Scientist: What is the starting design, and how does it sit?

Colleague: It is an antibody Fv against fatty acid-binding protein 3, the muscle and heart form. Both the structures and the binding outcomes here come from computation, not measurement.

Scientist: For reference, the target is MADAFIGTWNLKESKNFDEYMKGIGVGFATRQVANMTKPTTIISKEGDVFTLKTVSTFKSTEINFKLGEEFDETTADDRKVKSVITLDGGKLLHVQKWDGKETTLLREVSDNNLTLTLTLGDIVSTRHYVKAE

The starting heavy and light chains are VH: EVQLVESGGGLVQPGGSLRLSCAASGFVDLFYIDHWVRQAPGKGLEWVAATMSFIGTYTYADSVKGRFTISADTSKNTAYLQMNSLRAEDTAVYYCARQVLLSSKKRIYWGQGTLVTVSS VL: DIQMTQSPSSLSASVGDRVTITCRASQSEVFVIAWYQQKPGKAPKLLIYSAYNPASGVPSRFSGSRSGTDFTLTISSLQPEDFATYYCQQQEPPSTFGQGTKVEIK

The predicted pose of the binder on its target:
């Protein structure tokens, strides 16, 4: 259920993240900083409103959303997207749409592990987080 | 209030060496790239080299690889370009530029340039 | 290396004209470019970063756009102070500039 996602999650490893960032249009210099950064993701819920924060020494973002409701999002890489976040089969699916393009951010929790799968066409990146106590 | 000042240009013989300096002042940004860009008289801009001191990465144009070395002293907020085996075609005004990664205002700042003339 | 083919190499236009300058990248992986203005005897000045975004203090008549590997700088209503040479720059190492476009005011 959605409550499994609530908590503080620390990034431990990434695979293929540079290729994903390049695909969505992130410039070389920003990708170098992002590749060295291990952010913390903080997910909380009040009523039916979720807050998802991504915090790092480089940059911090915050989104507030209700499941199934489209919202405007300015991403960390300055894209202005239309986003919808849903709970599908116990997985948190975030779809971003901009300029006729689409990317998905799928979060799955198992025990104290959160796997973020980033997909843009054929490009797939995985980022592994571990729950902070 | 931020400033970049190039120095070290001058007249040098072919095969000689020069070291350019780019002194930065007033910058507070932790994440930036320092670039060297040159412009031969009456010609366009040519990128030469860059350093990202925060990760220790150095990149070069093919035309200068093996002859030029970019470096930085972050404690002095200064970037350097060591130019060896100079050729007539290296004659140009050399600019330094600082690209800041987290600023929404000006994303890149330029110095006024220093002239390098390679001539016998 | 990614080449940027800039066109035209020069143009003459009247005050108030709409001017477009195009840079074409040699490879489809170029996603981030900048546009610069340079006046004689001066360092370049950033106009547009990340293909679309005007830098601080840049007049609203300057805009950037992209279609595939074609990047365009537009001056919607040319002013006398816009006499300059304009350059595009792709920012994947090794970085490269277009050849430049000299804009002359009639």
């Amino acid at each position: 259920m959605a409550d499994a996602f609530i908590g503080t999650w620390n990034l431990k490893e990434s695979k293929n993240f540079d290729e994903y960032m390049k695909g969505i249009g992130v410039g070389f210099a920003t990708r170098q900083v992002a590749n060295m950064t291990k952010p913390t993701t903080i997910i909380s819920k009040e009523g039916d409103v979720f807050t998802l924060k991504t915090v790092s020494t480089f940059k911090s973002t915050e989104i507030n959303f209700k499941l199934g409701e489209e919202f405007d999002e300015t991403t960390a890489d300055d894209r202005k997207v239309k986003s919808v976040i849903t709970l599908d089969g116990g997985k948190l699916l975030h779809v971003q749409k901009w300029d006729g393009k689409e990317t998905t951010l799928l979060r799955e929790v198992s025990d104290n592990n959160l796997t973020l799968t980033l997909t843009l066409g054929d490009i797939v990146s995985t980022r592994h987080y571990v729950k902070a106590e | 209030e931020v400033q970049l000042v190039e120095s070290g240009g001058g007249l040098v013989q072919p095969g000689g060496s020069l070291r350019l300096s780019c002194a930065a002042s007033g910058f507070v940004d932790l994440f930036y790239i320092d670039h060297w860009v040159r412009q031969a008289p009456g010609k366009g801009l040519e990128w030469v080299a860059a350093t990202m001191s925060f990760i220790g990465t150095y990149t070069y144009a093919d035309s200068v690889k093996g002859r030029f070395t970019i470096s930085a002293d972050t404690s002095k907020n200064t970037a350097y370009l060591q130019m060896n085996s100079l050729r007539a075609e290296d004659t140009a005004v050399y600019y330094c530029a600082r690209q800041v990664l987290l600023s929404s205002k000006k994303r890149i700042y330029w110095g006024q340039g220093t002239l390098v003339t390679v001539s016998s | 290396d990614i080449q940027m083919t800039q066109s035209p190499s020069s143009l003459s236009a009247s005050v108030g004209d709409r001017v477009t300058i195009t840079c074409r990248a040699s490879q489809s992986e170029v996603f981030v470019i900048a546009w610069y203005q340079q006046k004689p005897g001066k360092a370049p000045k950033l106009l547009i970063y990340s293909a679309y975004n005007p830098a601080s203090g840049v007049p609203s008549r300057f805009s950037g756009s992209r279609s595939g590997t074609d990047f365009t700088l537009t001056i919607s209503s040319l002013q006398p102070e816009d006499f300059a040479t304009y350059y595009c720059q792709q920012q994947e190492p090794p970085s490269t500039f277009g050849q430049g476009t000299k804009v002359e005011i009639k």

Colleague: Numbering runs sequentially along each chain, and residues not marked heavy or light are the target's. The heavy chain covers helical Phe28, Ala29, Gln32, Val33 and Met36, plus Phe58 in a loop. The light chain touches Gly27 and Phe28, with light Glu29 and light Glu92 forming salt bridges to Lys22 and Arg31, respectively.

Scientist: Heavy Met52 rests on Phe28 and Gln32, and light Gln91 grazes Phe28. Does heavy Met52→Ile/light Gln91→Asp hurt binding?

Colleague: No, it is predicted to help, making this the best design so far. The isoleucine adds Ala29, while the aspartate meets Gly27 and hydrogen-bonds to the Phe28 backbone. That bond may anchor the light chain, though either substitution could be responsible.

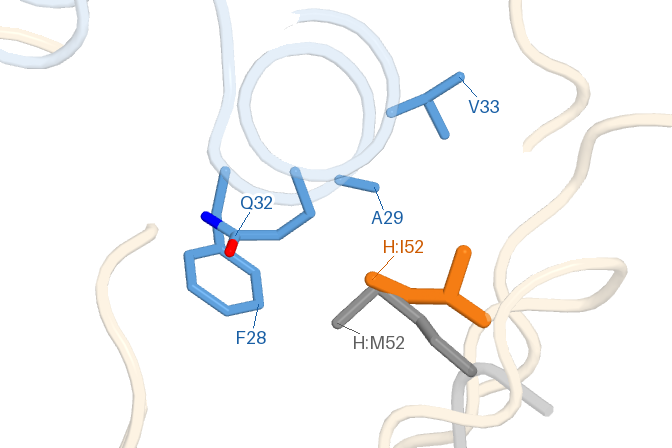
Heavy Met52→Ile beside Phe28, Ala29 and Gln32, with the old side chain gray, the new one orange and target residues blue. Here and below, any dashes link polar atoms that lie close in one sampled model; a bond that most other predictions lack is treated as absent in the text.

Scientist: Light Ser50 now bonds to the Gly25 backbone. Would heavy Ile52→Trp/light Ser50→Thr/light Asp91→Glu, which replaces it and both new residues, beat the best design so far?

Colleague: Probably not; it is predicted to fall far short. The tryptophan loses Ala29 and both backbone bonds vanish. Glutamate keeps the charge, so reach probably matters at light 91.

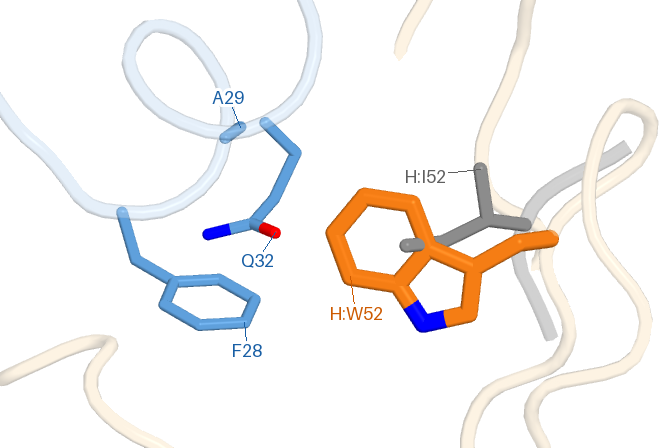
Heavy Ile52→Trp near Phe28, Ala29 and Gln32, with the old binder laid onto the new pose.

Scientist: Heavy Leu102 lies against Phe58, and light Glu92 touches Lys22 and pairs with Arg31. How would heavy Leu102→Tyr/light Glu92→Arg change the interaction?

Colleague: It would weaken it greatly in the prediction. The tyrosine adds Lys59, but the arginine finds no stable partner. A positive charge likely suits this basic patch poorly.

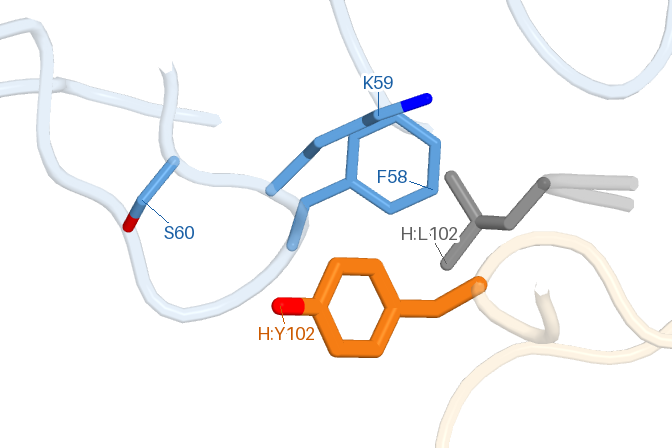
Heavy Leu102→Tyr beside Phe58 and Lys59.

Scientist: Heavy Leu101 touches Ala29, while heavy Ser103 has no lasting contact. Does heavy Leu101→Pro/heavy Ser103→Gly hurt?

Colleague: Yes, predicted binding drops. The proline adds Thr30 and Val33, though heavy Phe31 loses Phe58 and heavy Ile52 loses Ala29. Proline and glycine may alter the loop's preferred shape.

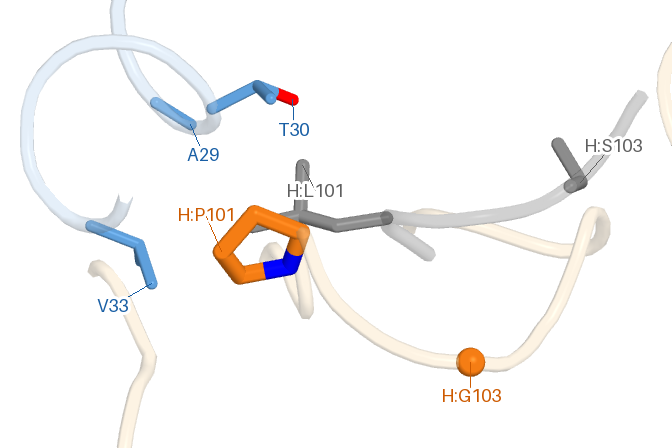
Heavy Leu101→Pro/heavy Ser103→Gly near Ala29, Thr30 and Val33.

Scientist: Would heavy Leu101→Met/light Asp91→Arg, replacing the residues on Ala29 and the Phe28 backbone, come out ahead?

Colleague: Probably not; it is expected to trail. The methionine also reaches Thr30, Val33 and Phe58, but the backbone bond goes and light Val32 leaves Gly25 and Gly27. Those losses may outweigh the extra packing.

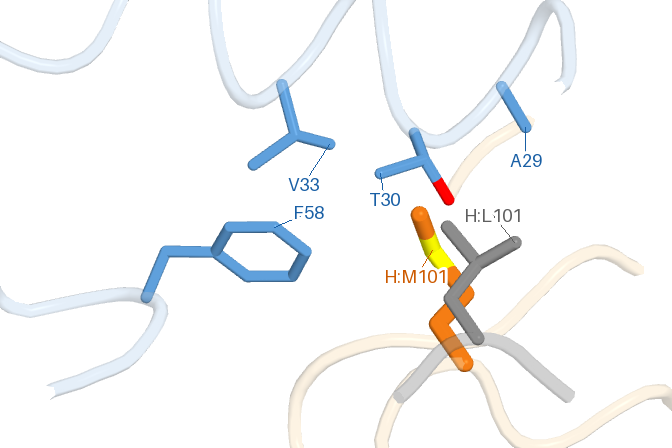
Heavy Leu101→Met among Ala29, Thr30, Val33 and Phe58.

Scientist: Heavy Ile55 contacts Gln32 and Met36, heavy Leu102 contacts Phe58, and light Tyr52 brushes Lys101. What would heavy Ile55→Tyr/heavy Leu102→Ile/light Tyr52→Trp do?

Colleague: It would sharply weaken modelled binding. The tyrosine keeps only Met36, the isoleucine lets go of Phe58, and the tryptophan just skims Asp99. Shape seems to count as well as hydrophobicity.

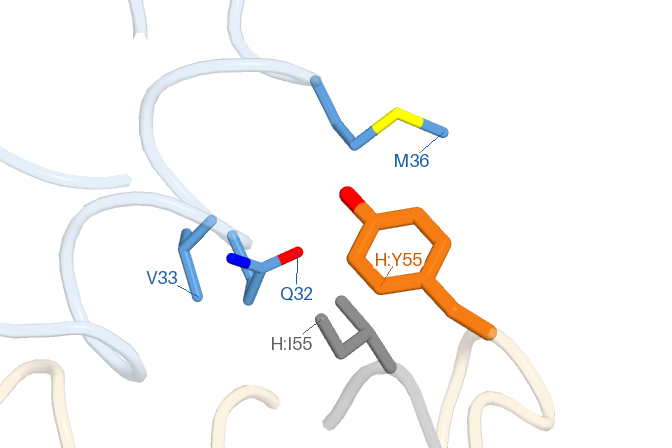
Heavy Ile55→Tyr near Gln32, Val33 and Met36.

Scientist: Does heavy Leu102→Glu/heavy Ser103→Arg/light Asp91→Leu hurt, given that the first old residue touches Phe58, the second nothing steadily and the third Gly27 and Phe28?

Colleague: Yes, the prediction is weaker binding. The glutamate keeps Phe58 and the arginine stays unengaged. Leucine's side chain cannot hydrogen-bond to the Phe28 backbone, a plausible cost.

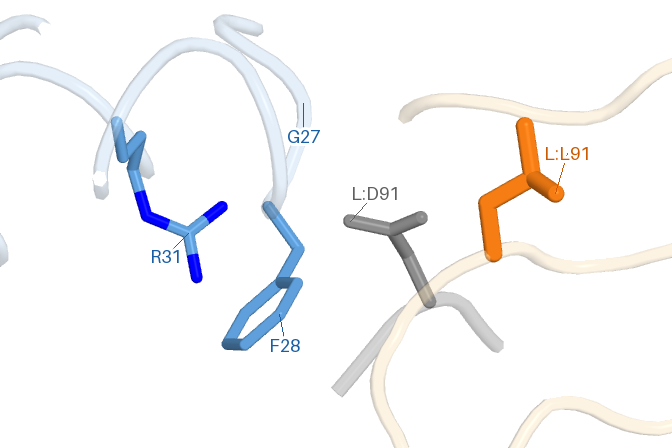
Light Asp91→Leu near Gly27, Phe28 and Arg31.

Scientist: Heavy Ile52 spans Phe28, Ala29 and Gln32, and heavy Leu101 shares Ala29. If heavy Ile52→Val/heavy Leu101→Ala were built, would it win?

Colleague: Probably not; they are predicted to be even. The valine keeps only Phe28 and the alanine retains Ala29. Heavy Ile33 gains Phe28 and heavy Phe54 gains Gln32 and Val33, perhaps compensating.

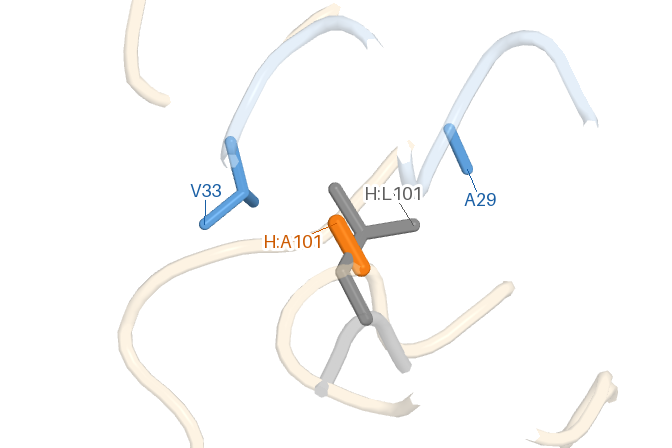
Heavy Leu101→Ala beside Ala29 and Val33, with the old binder laid onto the new pose.

Scientist: Heavy Ile33 sits on Ala29, and light Ser50 bonds to Gly25. How would heavy Ile33→Leu/light Ser50→Asn affect things?

Colleague: It likely wouldn't change predicted binding. The leucine holds Ala29, while the asparagine only grazes Gly25, suggesting that this bond is dispensable.

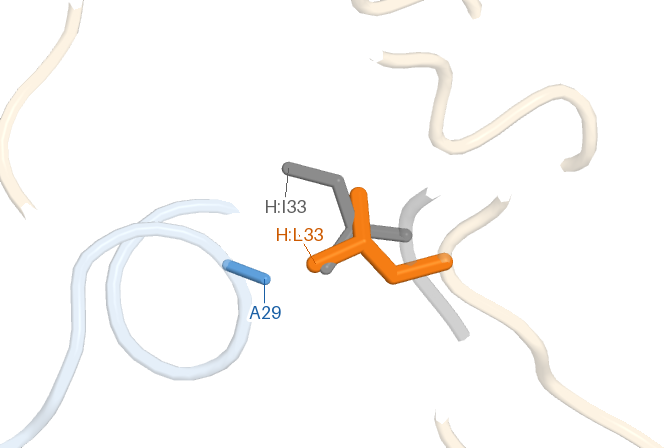
Heavy Ile33→Leu beside Ala29.

Scientist: Heavy Leu101 meets Ala29, and light Val32 covers Gly25 and Gly27. Does heavy Leu101→Tyr/light Val32→Leu hurt?

Colleague: Yes, computed binding falls. The light-chain leucine adds Val26, but the tyrosine abandons Ala29 and hardly reaches Thr30. The ring may fit poorly against the helix.

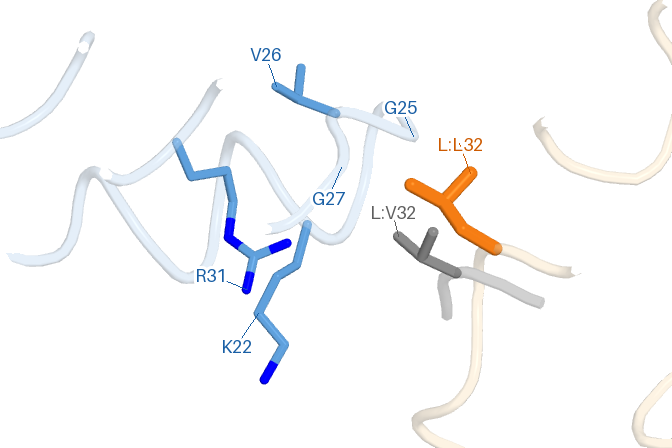
Light Val32→Leu near Gly25, Val26 and Gly27.

Scientist: Light Phe31 lies on Lys22 and Gly23, and light Asp91 holds the Phe28 backbone. Would light Phe31→Tyr/light Asp91→His do better?

Colleague: Probably not; it falls short in the model. The tyrosine keeps both contacts, whereas the histidine forfeits the bond, making it the likelier cause.

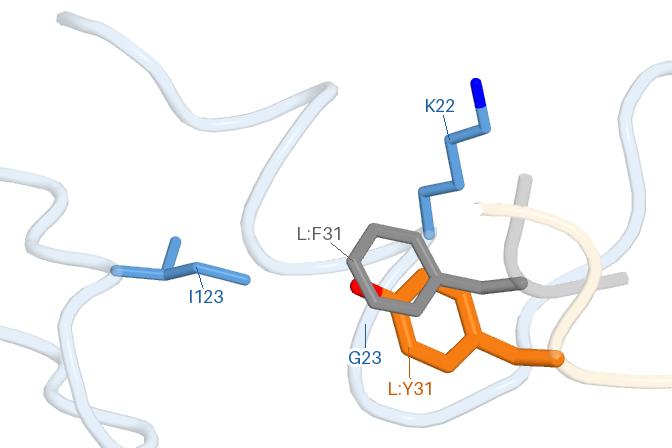
Light Phe31→Tyr beside Lys22 and Gly23.

Scientist: Heavy Leu102 touches Phe58, and light Val30 has no regular partner. How would heavy Leu102→Arg/light Val30→Tyr change the interaction?

Colleague: It would greatly strengthen predicted binding, giving the best design so far. The arginine keeps Phe58 and hydrogen-bonds to the Thr57 and Phe58 backbones, while the tyrosine reaches Lys22. Arginine's long stem and donor-rich tip seem suited to that loop, but both substitutions may contribute.

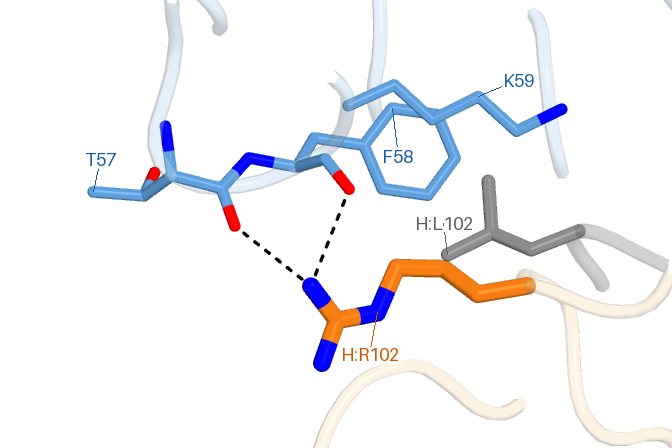
Heavy Leu102→Arg beside Thr57, Phe58 and Lys59.

Scientist: Heavy Ile52 now touches Ala29 and Gln32, and light Pro93 touches Phe28. Does heavy Ile52→Met/light Pro93→Asn hurt?

Colleague: Yes, it is expected to weaken binding. The same target residues are contacted, so the contacts don't explain it.

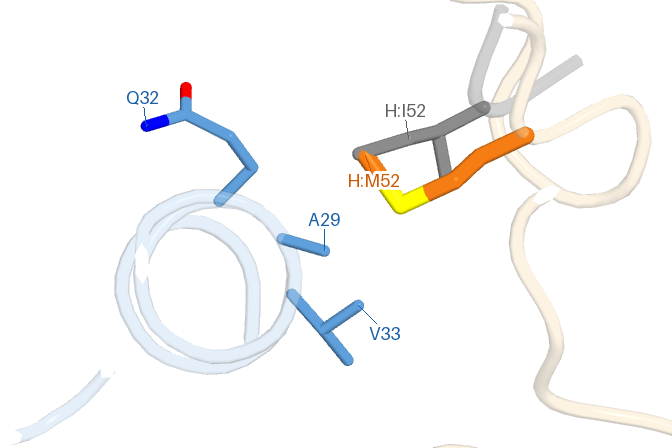
Heavy Ile52→Met near Ala29, Gln32 and Val33.

Scientist: Heavy Thr59 grazes Phe28, light Val32 now only skims Gly25 through Gly27, and light Asn53 has no steady contact. Would heavy Thr59→Ala/light Val32→Leu/light Asn53→Ser beat the best design so far?

Colleague: Most likely, yes; it is predicted to bind better and takes over. The leucine settles on Gly27 and light Tyr30 gains Arg31, while the alanine and serine stay clear. Leucine may close a gap, but it also appeared in a weaker variant, so its share is uncertain.

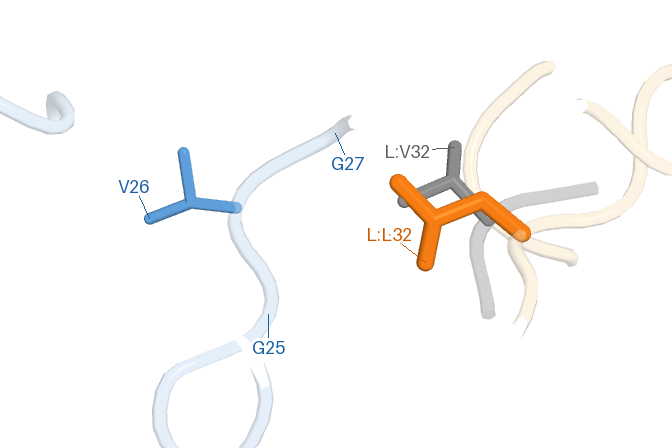
Light Val32→Leu beside Gly25, Val26 and Gly27.

Scientist: Light Tyr30 now contacts Lys22, Gly25 and Arg31 and bonds to the Val26 backbone, while light Asp91 bonds to Phe28. What would light Tyr30→Leu/light Asp91→Thr do?

Colleague: It would weaken the modelled interaction. The leucine disengages and the threonine scarcely reaches Phe28. Losing both backbone bonds probably matters.

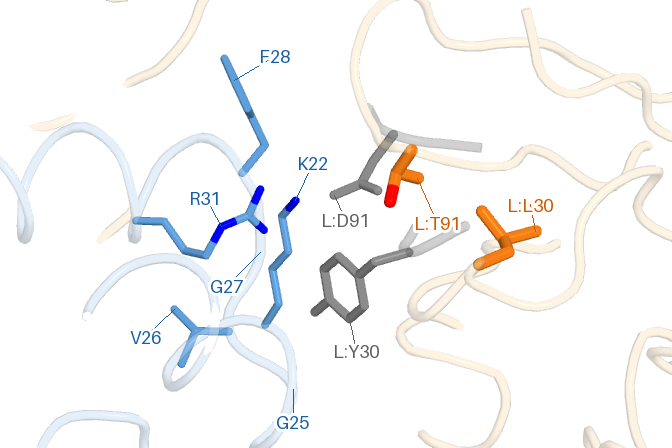
Light Tyr30→Leu/light Asp91→Thr near Lys22, Val26, Phe28 and Arg31.

Scientist: Does heavy Ile33→Met/light Tyr30→Arg hurt, replacing the isoleucine on Ala29 and that tyrosine between Lys22 and Arg31?

Colleague: Yes, predicted binding declines. The methionine adds Phe28 and the arginine forms a salt bridge with Glu19, but these apparently cannot replace the tyrosine's packing and hydrogen bond.

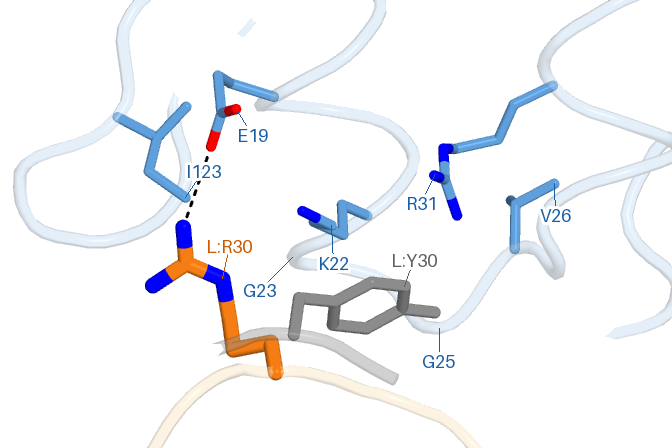
Light Tyr30→Arg near Glu19, Lys22, Val26 and Arg31.

Scientist: Heavy Thr57 rests on Phe28, and light Leu32 on Gly27. Would heavy Thr57→Ser/light Leu32→Met come out ahead?

Colleague: Probably not; it is computed to bind less well. The serine loses Phe28, perhaps for want of a methyl group. The methionine shifts to Gly25, and light Tyr30 loses Arg31 and its Val26 bond.

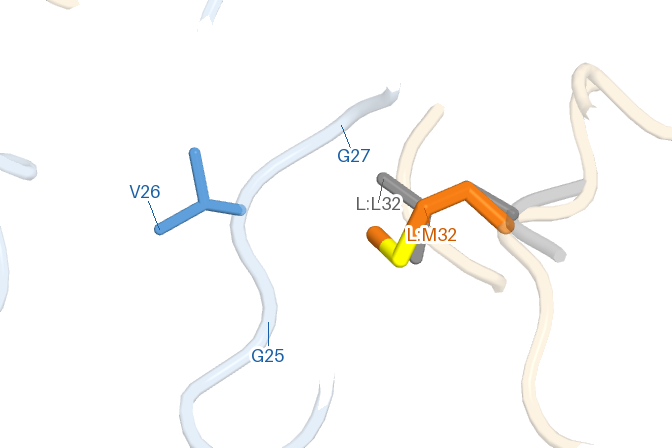
Light Leu32→Met near Gly25, Val26 and Gly27.

Scientist: Which design is best overall?

Colleague: The one carrying heavy Met52→Ile/Thr59→Ala/Leu102→Arg and light Val30→Tyr/Val32→Leu/Asn53→Ser/Gln91→Asp. It is predicted to bind far better than the start, with a confidently modelled interface. Its sequences are VH: EVQLVESGGGLVQPGGSLRLSCAASGFVDLFYIDHWVRQAPGKGLEWVAATISFIGTYAYADSVKGRFTISADTSKNTAYLQMNSLRAEDTAVYYCARQVLRSSKKRIYWGQGTLVTVSS VL: DIQMTQSPSSLSASVGDRVTITCRASQSEYFLIAWYQQKPGKAPKLLIYSAYSPASGVPSRFSGSRSGTDFTLTISSLQPEDFATYYCQQDEPPSTFGQGTKVEIK

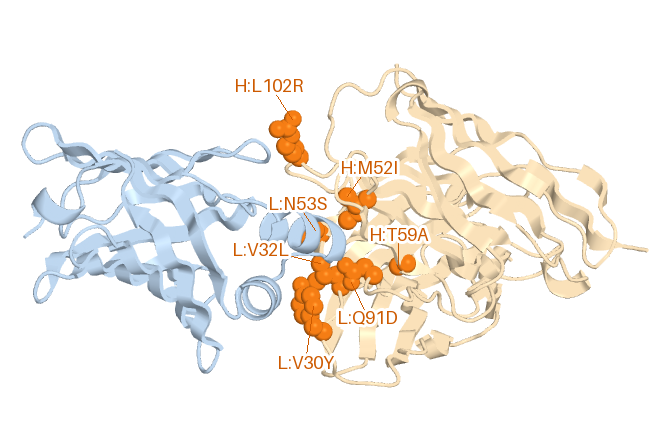
The final complex, with the target pale blue, the binder pale orange and side chains that differ from the start as orange spheres.

Scientist: So what does this target want from a binder?

Colleague: The predictions favor hydrophobic packing on Phe28, Ala29, Val33 and Phe58, surrounded by hydrogen bonds to exposed backbone. Heavy Phe31 and Phe54, modest aliphatic residues at heavy 33, 52, 55 and 101, heavy Thr57, and light Leu32 and Pro93 supply the packing. The bonds call for a short acceptor like light Asp91 at Phe28, a long donor like heavy Arg102 at Thr57 and Phe58, and a hydroxyl-bearing ring like light Tyr30 at Val26. Light 92 is best kept acidic, facing Arg31.

The predictions disfavor variants with aromatic rings at heavy 52, 55 or 101, arginine at light 92, or replacements for light Asp91 or Tyr30. Since every variant combines substitutions, these single-position preferences remain inferences.